# A nanobody against a PadR family regulator

A glutamate on one strand of the target, a bacterial PadR family transcriptional regulator, stands out at this site: the starting nanobody surrounds it with positive charge from CDR2. CDR3 lies along neighbouring strand residues and reaches across to the helices.

Target sequence: MYKELVMAKTNAAFMSGIPELVVLRLLSRSEMYGYELIRAIRLTSGESIVLAEGVVYPTLHGLEQRGLLKAKEKLVKGRLRVYYQTTAKGKKRLVELENDWHRINNGVEAILRRVVCQN

Starting nanobody: QGQLVESGGGLVQPGGSLRLSCADAGDISRYLLMAWYRQAPGKERELVARIRRNGDIKYADFVKGRFTISRDNAKSTLYLQMNSLKPEDTAMYYCARYIVDPSSGGEYDYWGQGTRVTVSA

Computed backbone of the complex, before any changes:
């Protein structure tokens, strides 16, 4: 059963497409395990994007099942951890998502600025 | 989140076989992975074999086809069939599981107490 944890600051529906995008981007740069990734999302966004563990881990598992991430287990200081990294297929998907984001973001910005059109 | 209980270790001659079992009270079909690790005296714990939820299996290079990992989801049990045992396989063998609990948001690795395997002439 999926839950939105109390510490999420942003409406989940507003953020629905963001987890896949940011996860693929960060894991294209370096492999990370889940806790590292959650921290990296928060820090690199300047605290603007804070995703609960209940959002990030299902995203990781779904992306792995689709072949967009690969996973490897490591034993680090006696702890078993699973590291993820974006695959070549995942990088292709990432380009598509970034293009969609830019297109949508440009359109939303235009609307929010209430551009006055010339007739 | 059940307790892991290993069994099946013992003393065996080189070339012999053992089957290790790891009983878990939980629903092992939902774990991200389960694994066998081993540790010889004075050495670091090392992977022997692991099986992921989707069935993907990995063996350490030293296994070279001698061991087989399997699981029985109905019995919540992980197995390691060990054939052609060598003195170098002498170690404590540990069962491990790795889960992510979305409600608590944590990653959890759980380990059994281990079962001893001794291979000597």

All structures here are computational predictions, and every outcome is calculated from the modelled interface rather than measured. Numbering runs sequentially along each chain, not by an antibody scheme. Each mutant is made from the running best, initially the starting nanobody, and compared with it.

## The binder loops across the site

The first mutant combines M34N in CDR1 with P102Y and S103Y in CDR3. None of the original residues keeps steady contact with the target. The combination is predicted to be deleterious and is dropped. Y102 lies against target Y57, P58 and H61 and hydrogen-bonds to H61, while N34 and Y103 find no lasting partner. The added contacts do not explain the result. One possible cost lies within the binder, since methionine often fills the core and proline restrains a loop.

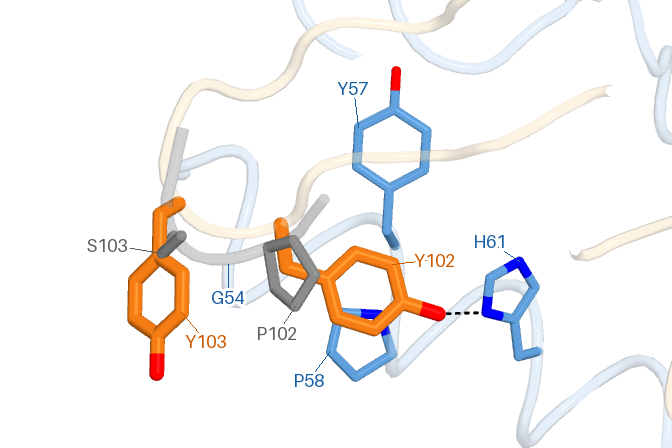
P102Y and S103Y near target Y57, P58 and H61, with old side chains in gray, new ones in orange and target residues in blue. Here and below, any dashes link polar atoms that lie close in one sampled model; the text follows the consensus of the predictions, so the two can differ.

G106E gives a side chain to a CDR3 glycine that only grazes target E53. This mutant is a poorer predicted binder and is set aside. E106 rests on target Y35, and binder E107 gains contact with target Y33. Losing glycine's backbone freedom may cost more in this setting than the new packing returns.

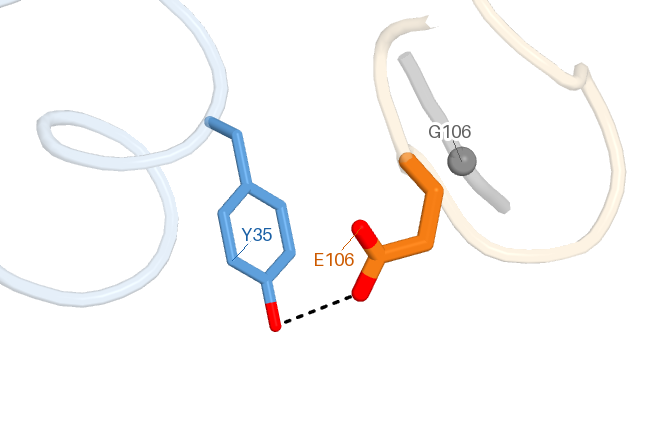
G106E beside target Y35, with the old binder laid onto the new pose.

R50K, A96V and G106D come together. Binder R50, in CDR2, leans on target E73 and forms a salt bridge with it, A96 has no steady contact, and G106 brushes target E53. The predicted effect is deleterious, so the starting nanobody stays. No reliable pose emerges from which to read new contacts. Lysine keeps the charge but lacks arginine's flat hydrogen-bonding head, which could matter at target E73, though either of the other edits could be responsible.

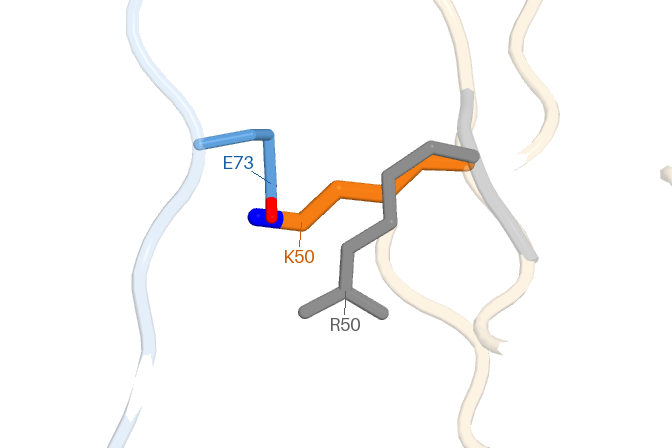
R50K at target E73, with the mutant laid onto the earlier design's pose.

## Around target R79 and L80

D109E lengthens a CDR3 aspartate by one methylene group. D109 sits against target R79 and L80, pairing with the charge of R79 and hydrogen-bonding to the backbone of L80. The edit is predicted to be strongly deleterious and is not kept. The binder can no longer be placed with confidence. In the starting arrangement, the shorter acid probably has the reach to satisfy charge and backbone together.

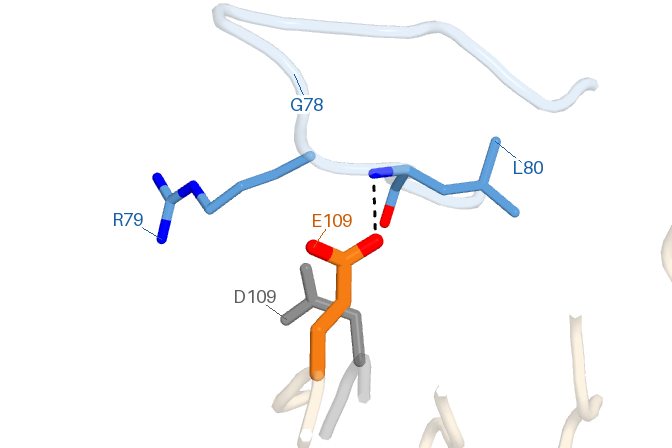
D109E beside target G78, R79 and L80.

The next mutant joins R53Y in CDR2 with G106E and D109E. Binder R53 has only a glancing contact with target H61, as G106 has with target E53, while D109 holds target R79 and L80. Together the edits give a better predicted binder, and all three pass into the running best.

Binder Y53 packs against target H61 and hydrogen-bonds to its backbone and to target E64. E106 packs and hydrogen-bonds with target Y35, while E109 keeps only the packing on target R79. Elsewhere, binder R52 gains a hydrogen bond to target Y84, E107 meets target Y33, and L33 moves from target E73 to L80. Framework Y37 and R45 let go of target L75. Two of these edits are deleterious alone, so the tyrosine may support a shifted fit that accommodates them. R53Y is never tried alone, however, and the gain belongs to the combination.

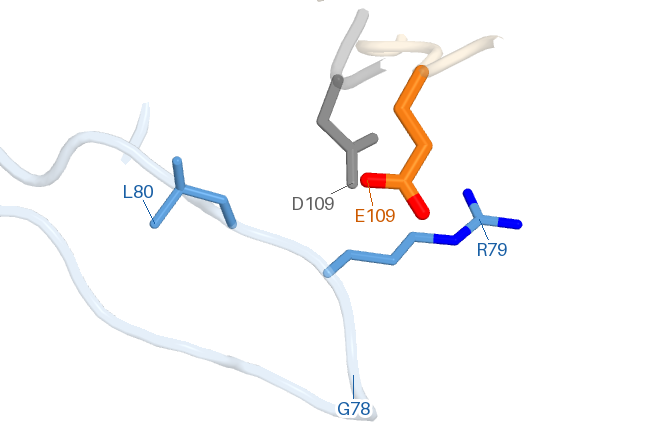
D109E, as part of the triple mutant, with target G78, R79 and L80.

## The helical face at Y57, H61 and E64

E107I replaces a CDR3 glutamate that lies against target Y33 and Y57 and hydrogen-bonds to Y57. The result is a far poorer predicted binder, with no dependable pose, and E107 stays. Isoleucine is shorter and branched, and its side chain cannot accept a hydrogen bond, so it probably suits these tyrosines badly.

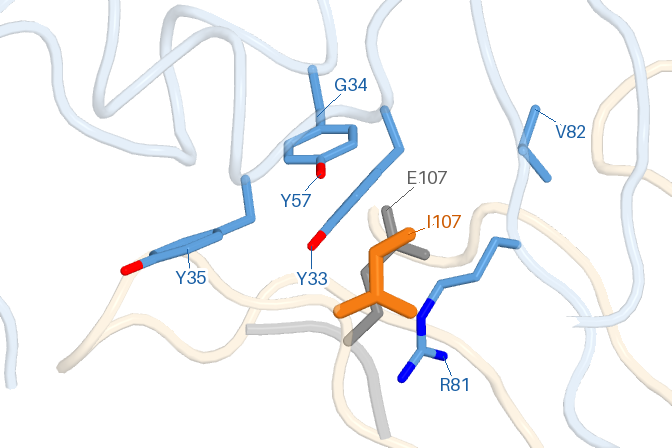
E107I among target Y33, G34, Y35, Y57 and R81.

L33W, Y53K and V100I alter all three CDRs. Binder L33 touches target L80, Y53 engages target H61 and E64, and V100 rests on target E53 and Y57. This set is predicted to be strongly deleterious and is discarded. The modelled complex is too uncertain to show contacts. Crowding by the larger side chains and loss of the ring at target H61 are both plausible, but cannot be separated.

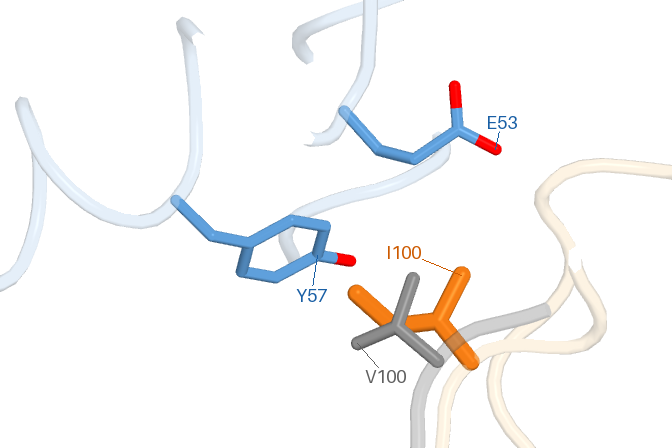
V100I next to target E53 and Y57.

R52Y exchanges a CDR2 arginine that forms a salt bridge with target E64 and a hydrogen bond with target Y84. Predicted binding is far poorer, and the arginine is retained. The mutant settles into no trustworthy pose. A neutral tyrosine cannot replace the charge pair, which suggests that R52 helps anchor CDR2.

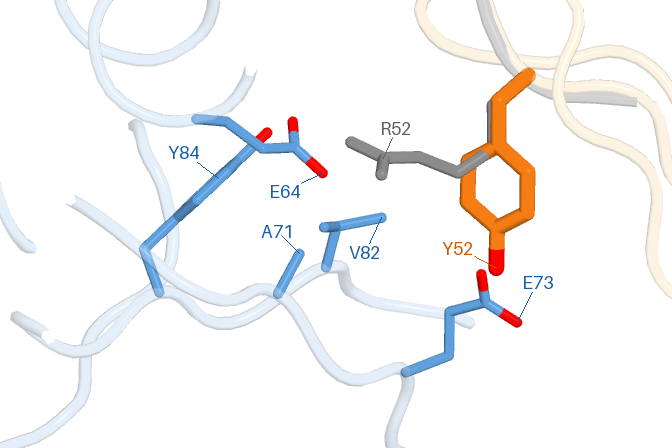
R52Y near target E64, A71, E73 and Y84, with the mutant laid onto the earlier design's pose.

## The strand face at E73, L75 and L80

Y98L puts a smaller aliphatic side chain at the base of CDR3, where the tyrosine contacts target L80. The edit is predicted to be beneficial and joins the running best. L98 fits against target L80 and R81. Framework Y37 now touches target L75 and L80, and R45 returns to L75, although binder Y53 loses its hydrogen bonds and V100 leaves target E53. Leucine likely keeps the hydrophobic contact while letting the framework approach the strands.

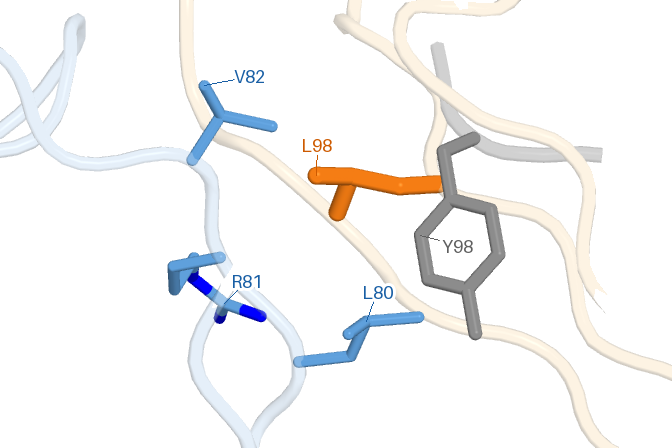
Y98L against target L80, R81 and V82.

V100S, E106F and E109F follow together in CDR3. In the running best, V100 touches target Y57, E106 packs and hydrogen-bonds with target Y35, and E109 lies on target R79 and L80 with a salt bridge to R81. The mutant is a poorer predicted binder and goes no further. S100 contacts target E53 and Y57 and hydrogen-bonds to E53. Both phenylalanines preserve the packing but lose the polar links, and framework contacts with target L75 and L80 thin out. Removing two acids near the target's arginines is a likely cost, though no edit is isolated.

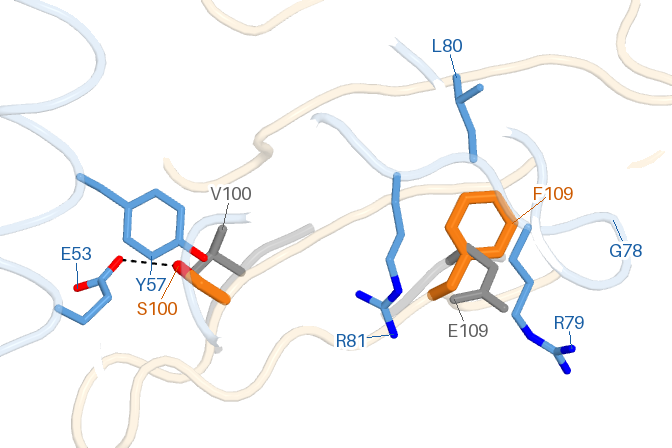
E109F and V100S with target E53, Y57, R79, L80 and R81.

K58N removes the charge of a CDR2 lysine that pairs with target E73. The prediction is neutral, and the running best keeps K58. N58 scarcely reaches E73, while binder E107 gains a salt bridge to target R81. The lysine's bridge appears dispensable, perhaps because binder R50 also serves E73 or because the new pair compensates.

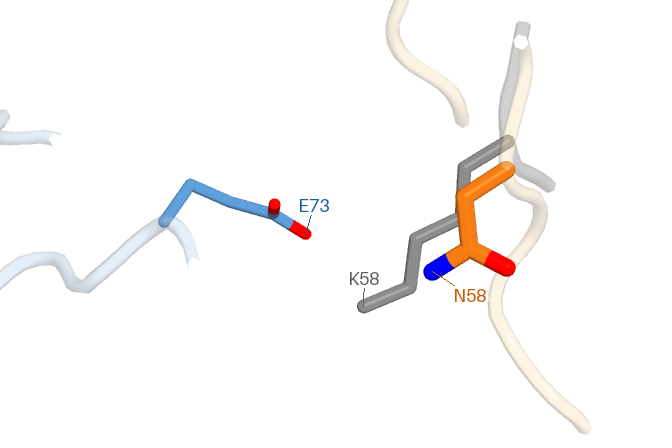
K58N beside target E73.

## CDR3 near target Y33 and Y35

S104D places an acid where the binder's serine only skims target Y35. Predicted binding is essentially unchanged, so the edit is not carried forward. D104 is just as peripheral, although binder E106 picks up a salt bridge to target R81. The side chain probably faces mostly solvent.

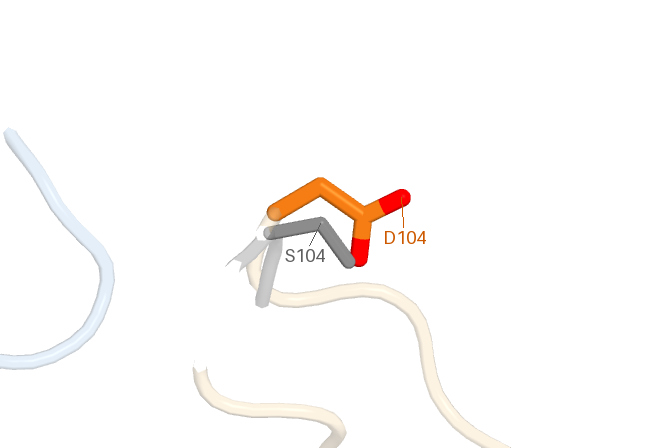
S104D, with no target residue close enough to be drawn.

S104K is paired with Y108T. Binder S104 lightly brushes target Y35, and Y108 has no steady partner. The pair is predicted to be beneficial and makes the new running best. Neither K104 nor T108 holds a target contact, but their neighbours rearrange. Binder V100 reaches target Y35, P102 meets target E53, and E106 trades packing on target Y35 for a hydrogen bond to target Y33. Binder L33 leaves target L80, and the G105 backbone loses its hydrogen bond to target Y57. The benefit seems to come indirectly through loop shape, and cannot be assigned to either edit.

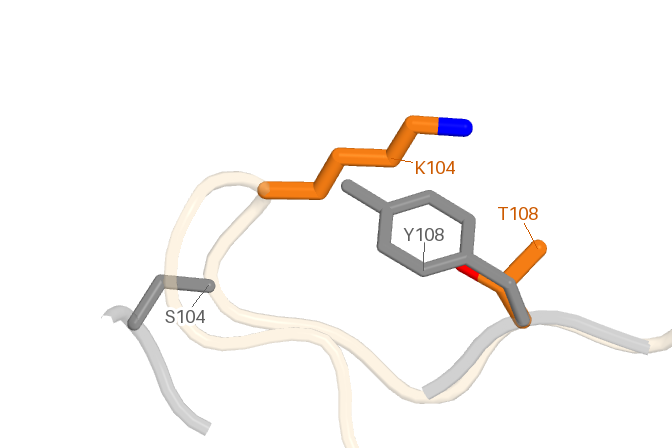
S104K and Y108T, with the old binder laid onto the new pose and no target residue near enough to draw.

E106I replaces a glutamate that now packs and hydrogen-bonds with target Y33 and forms salt bridges with target R39, R79 and R81. The predicted effect is strongly deleterious, and E106 remains. I106 merely rests on target Y35, while binder E107 loses that tyrosine and W111 loses target L80. With the loop in this arrangement, the arginine cluster appears to need a negative partner.

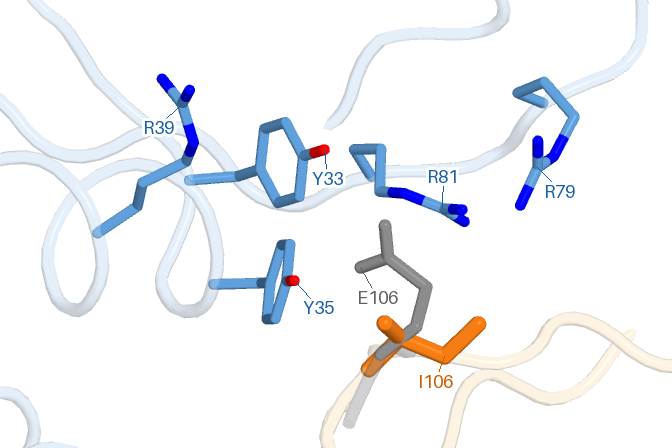
E106I among target Y33, Y35, R39, R79 and R81.

E107T shortens the neighbouring glutamate. E107 nestles among target Y33, Y35, Y57 and R81, hydrogen-bonds to Y57 and the G34 backbone, and links to R81 through its own backbone. This is a far poorer predicted binder and is rejected. T107 retains only packing on target Y57. Binder V100 and P102 lose target Y35 and E53 respectively, although E109 gains a salt bridge to target R79. As with isoleucine, a short branched side chain probably cannot reach the hydrogen-bond donors that glutamate finds.

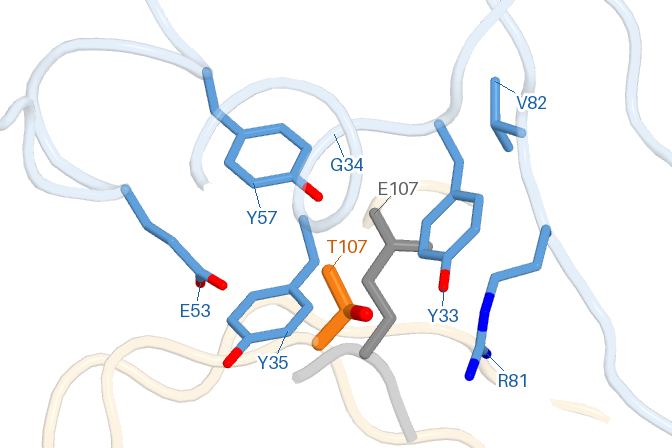
E107T among target Y33, G34, Y35, Y57 and R81.

L98G and E106D trim two CDR3 side chains. L98 lies on target L80 and R81, and E106 engages target Y33, R39, R79 and R81. The combination is predicted to be deleterious, leaving the running best unchanged. G98 makes no steady contact, and framework Y37 and R45 come away from the target's leucines. D106 keeps target Y33 and the salt bridge to R81, but loses R39 and R79. Lost hydrophobic packing and shorter reach may both contribute.

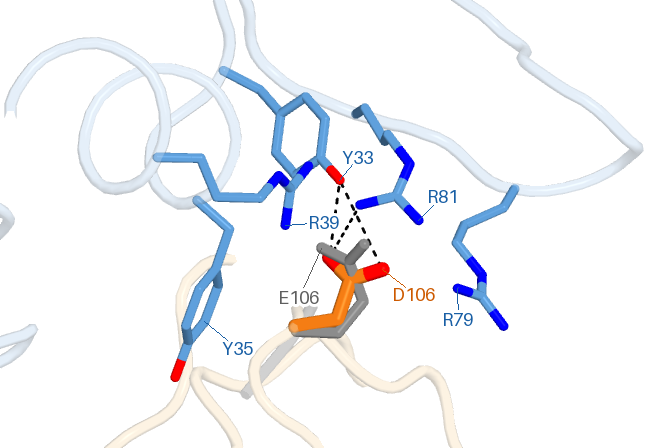
E106D with target Y33, Y35, R39, R79 and R81.

## The whole interface

The overall best carries R53Y, Y98L, S104K, G106E, Y108T and D109E. It is a far better predicted binder than the starting nanobody, and its interface is modelled with confidence.

Final nanobody: QGQLVESGGGLVQPGGSLRLSCADAGDISRYLLMAWYRQAPGKERELVARIRYNGDIKYADFVKGRFTISRDNAKSTLYLQMNSLKPEDTAMYYCARLIVDPSKGEETEYWGQGTRVTVSA

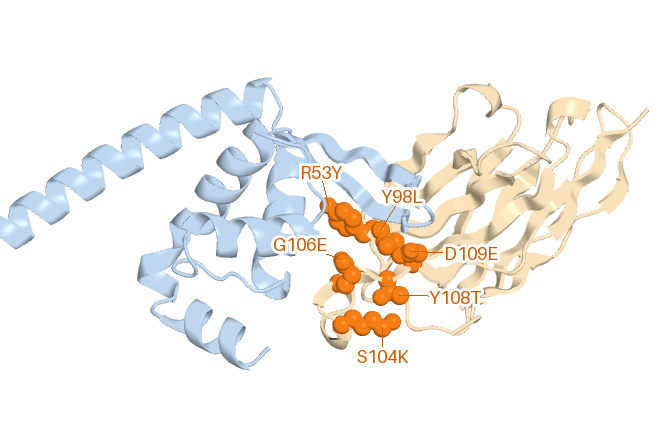
The final complex, with the target in pale blue, the binder in pale orange and side chains that differ from the start as orange spheres.

The predictions favor long acidic side chains in the binder's CDR3. E107 fits among target Y33, Y35 and Y57, E106 faces target R39, R79 and R81, and E109 also pairs with R81. The glutamates at 106 and 109 depend on context: each is deleterious alone in the starting nanobody, and they enter together with the tyrosine at binder position 53, which lies on target H61.

On the strands, the models prefer leucine to tyrosine at binder position 98, with framework Y37, R45 and W111 covering the patch at target L75 and L80. In CDR2 they favor arginine at 52 for target E64 and Y84, and retain R50 at target E73, while the charge at 58 appears optional. Binder K104 and T108 are favored as a pair despite lacking steady contacts of their own.

The clearest things to avoid, by these predictions, are isoleucine at binder position 106, short branched side chains at 107 and an aromatic in place of R52. Extra contacts alone are no assurance of better predicted binding.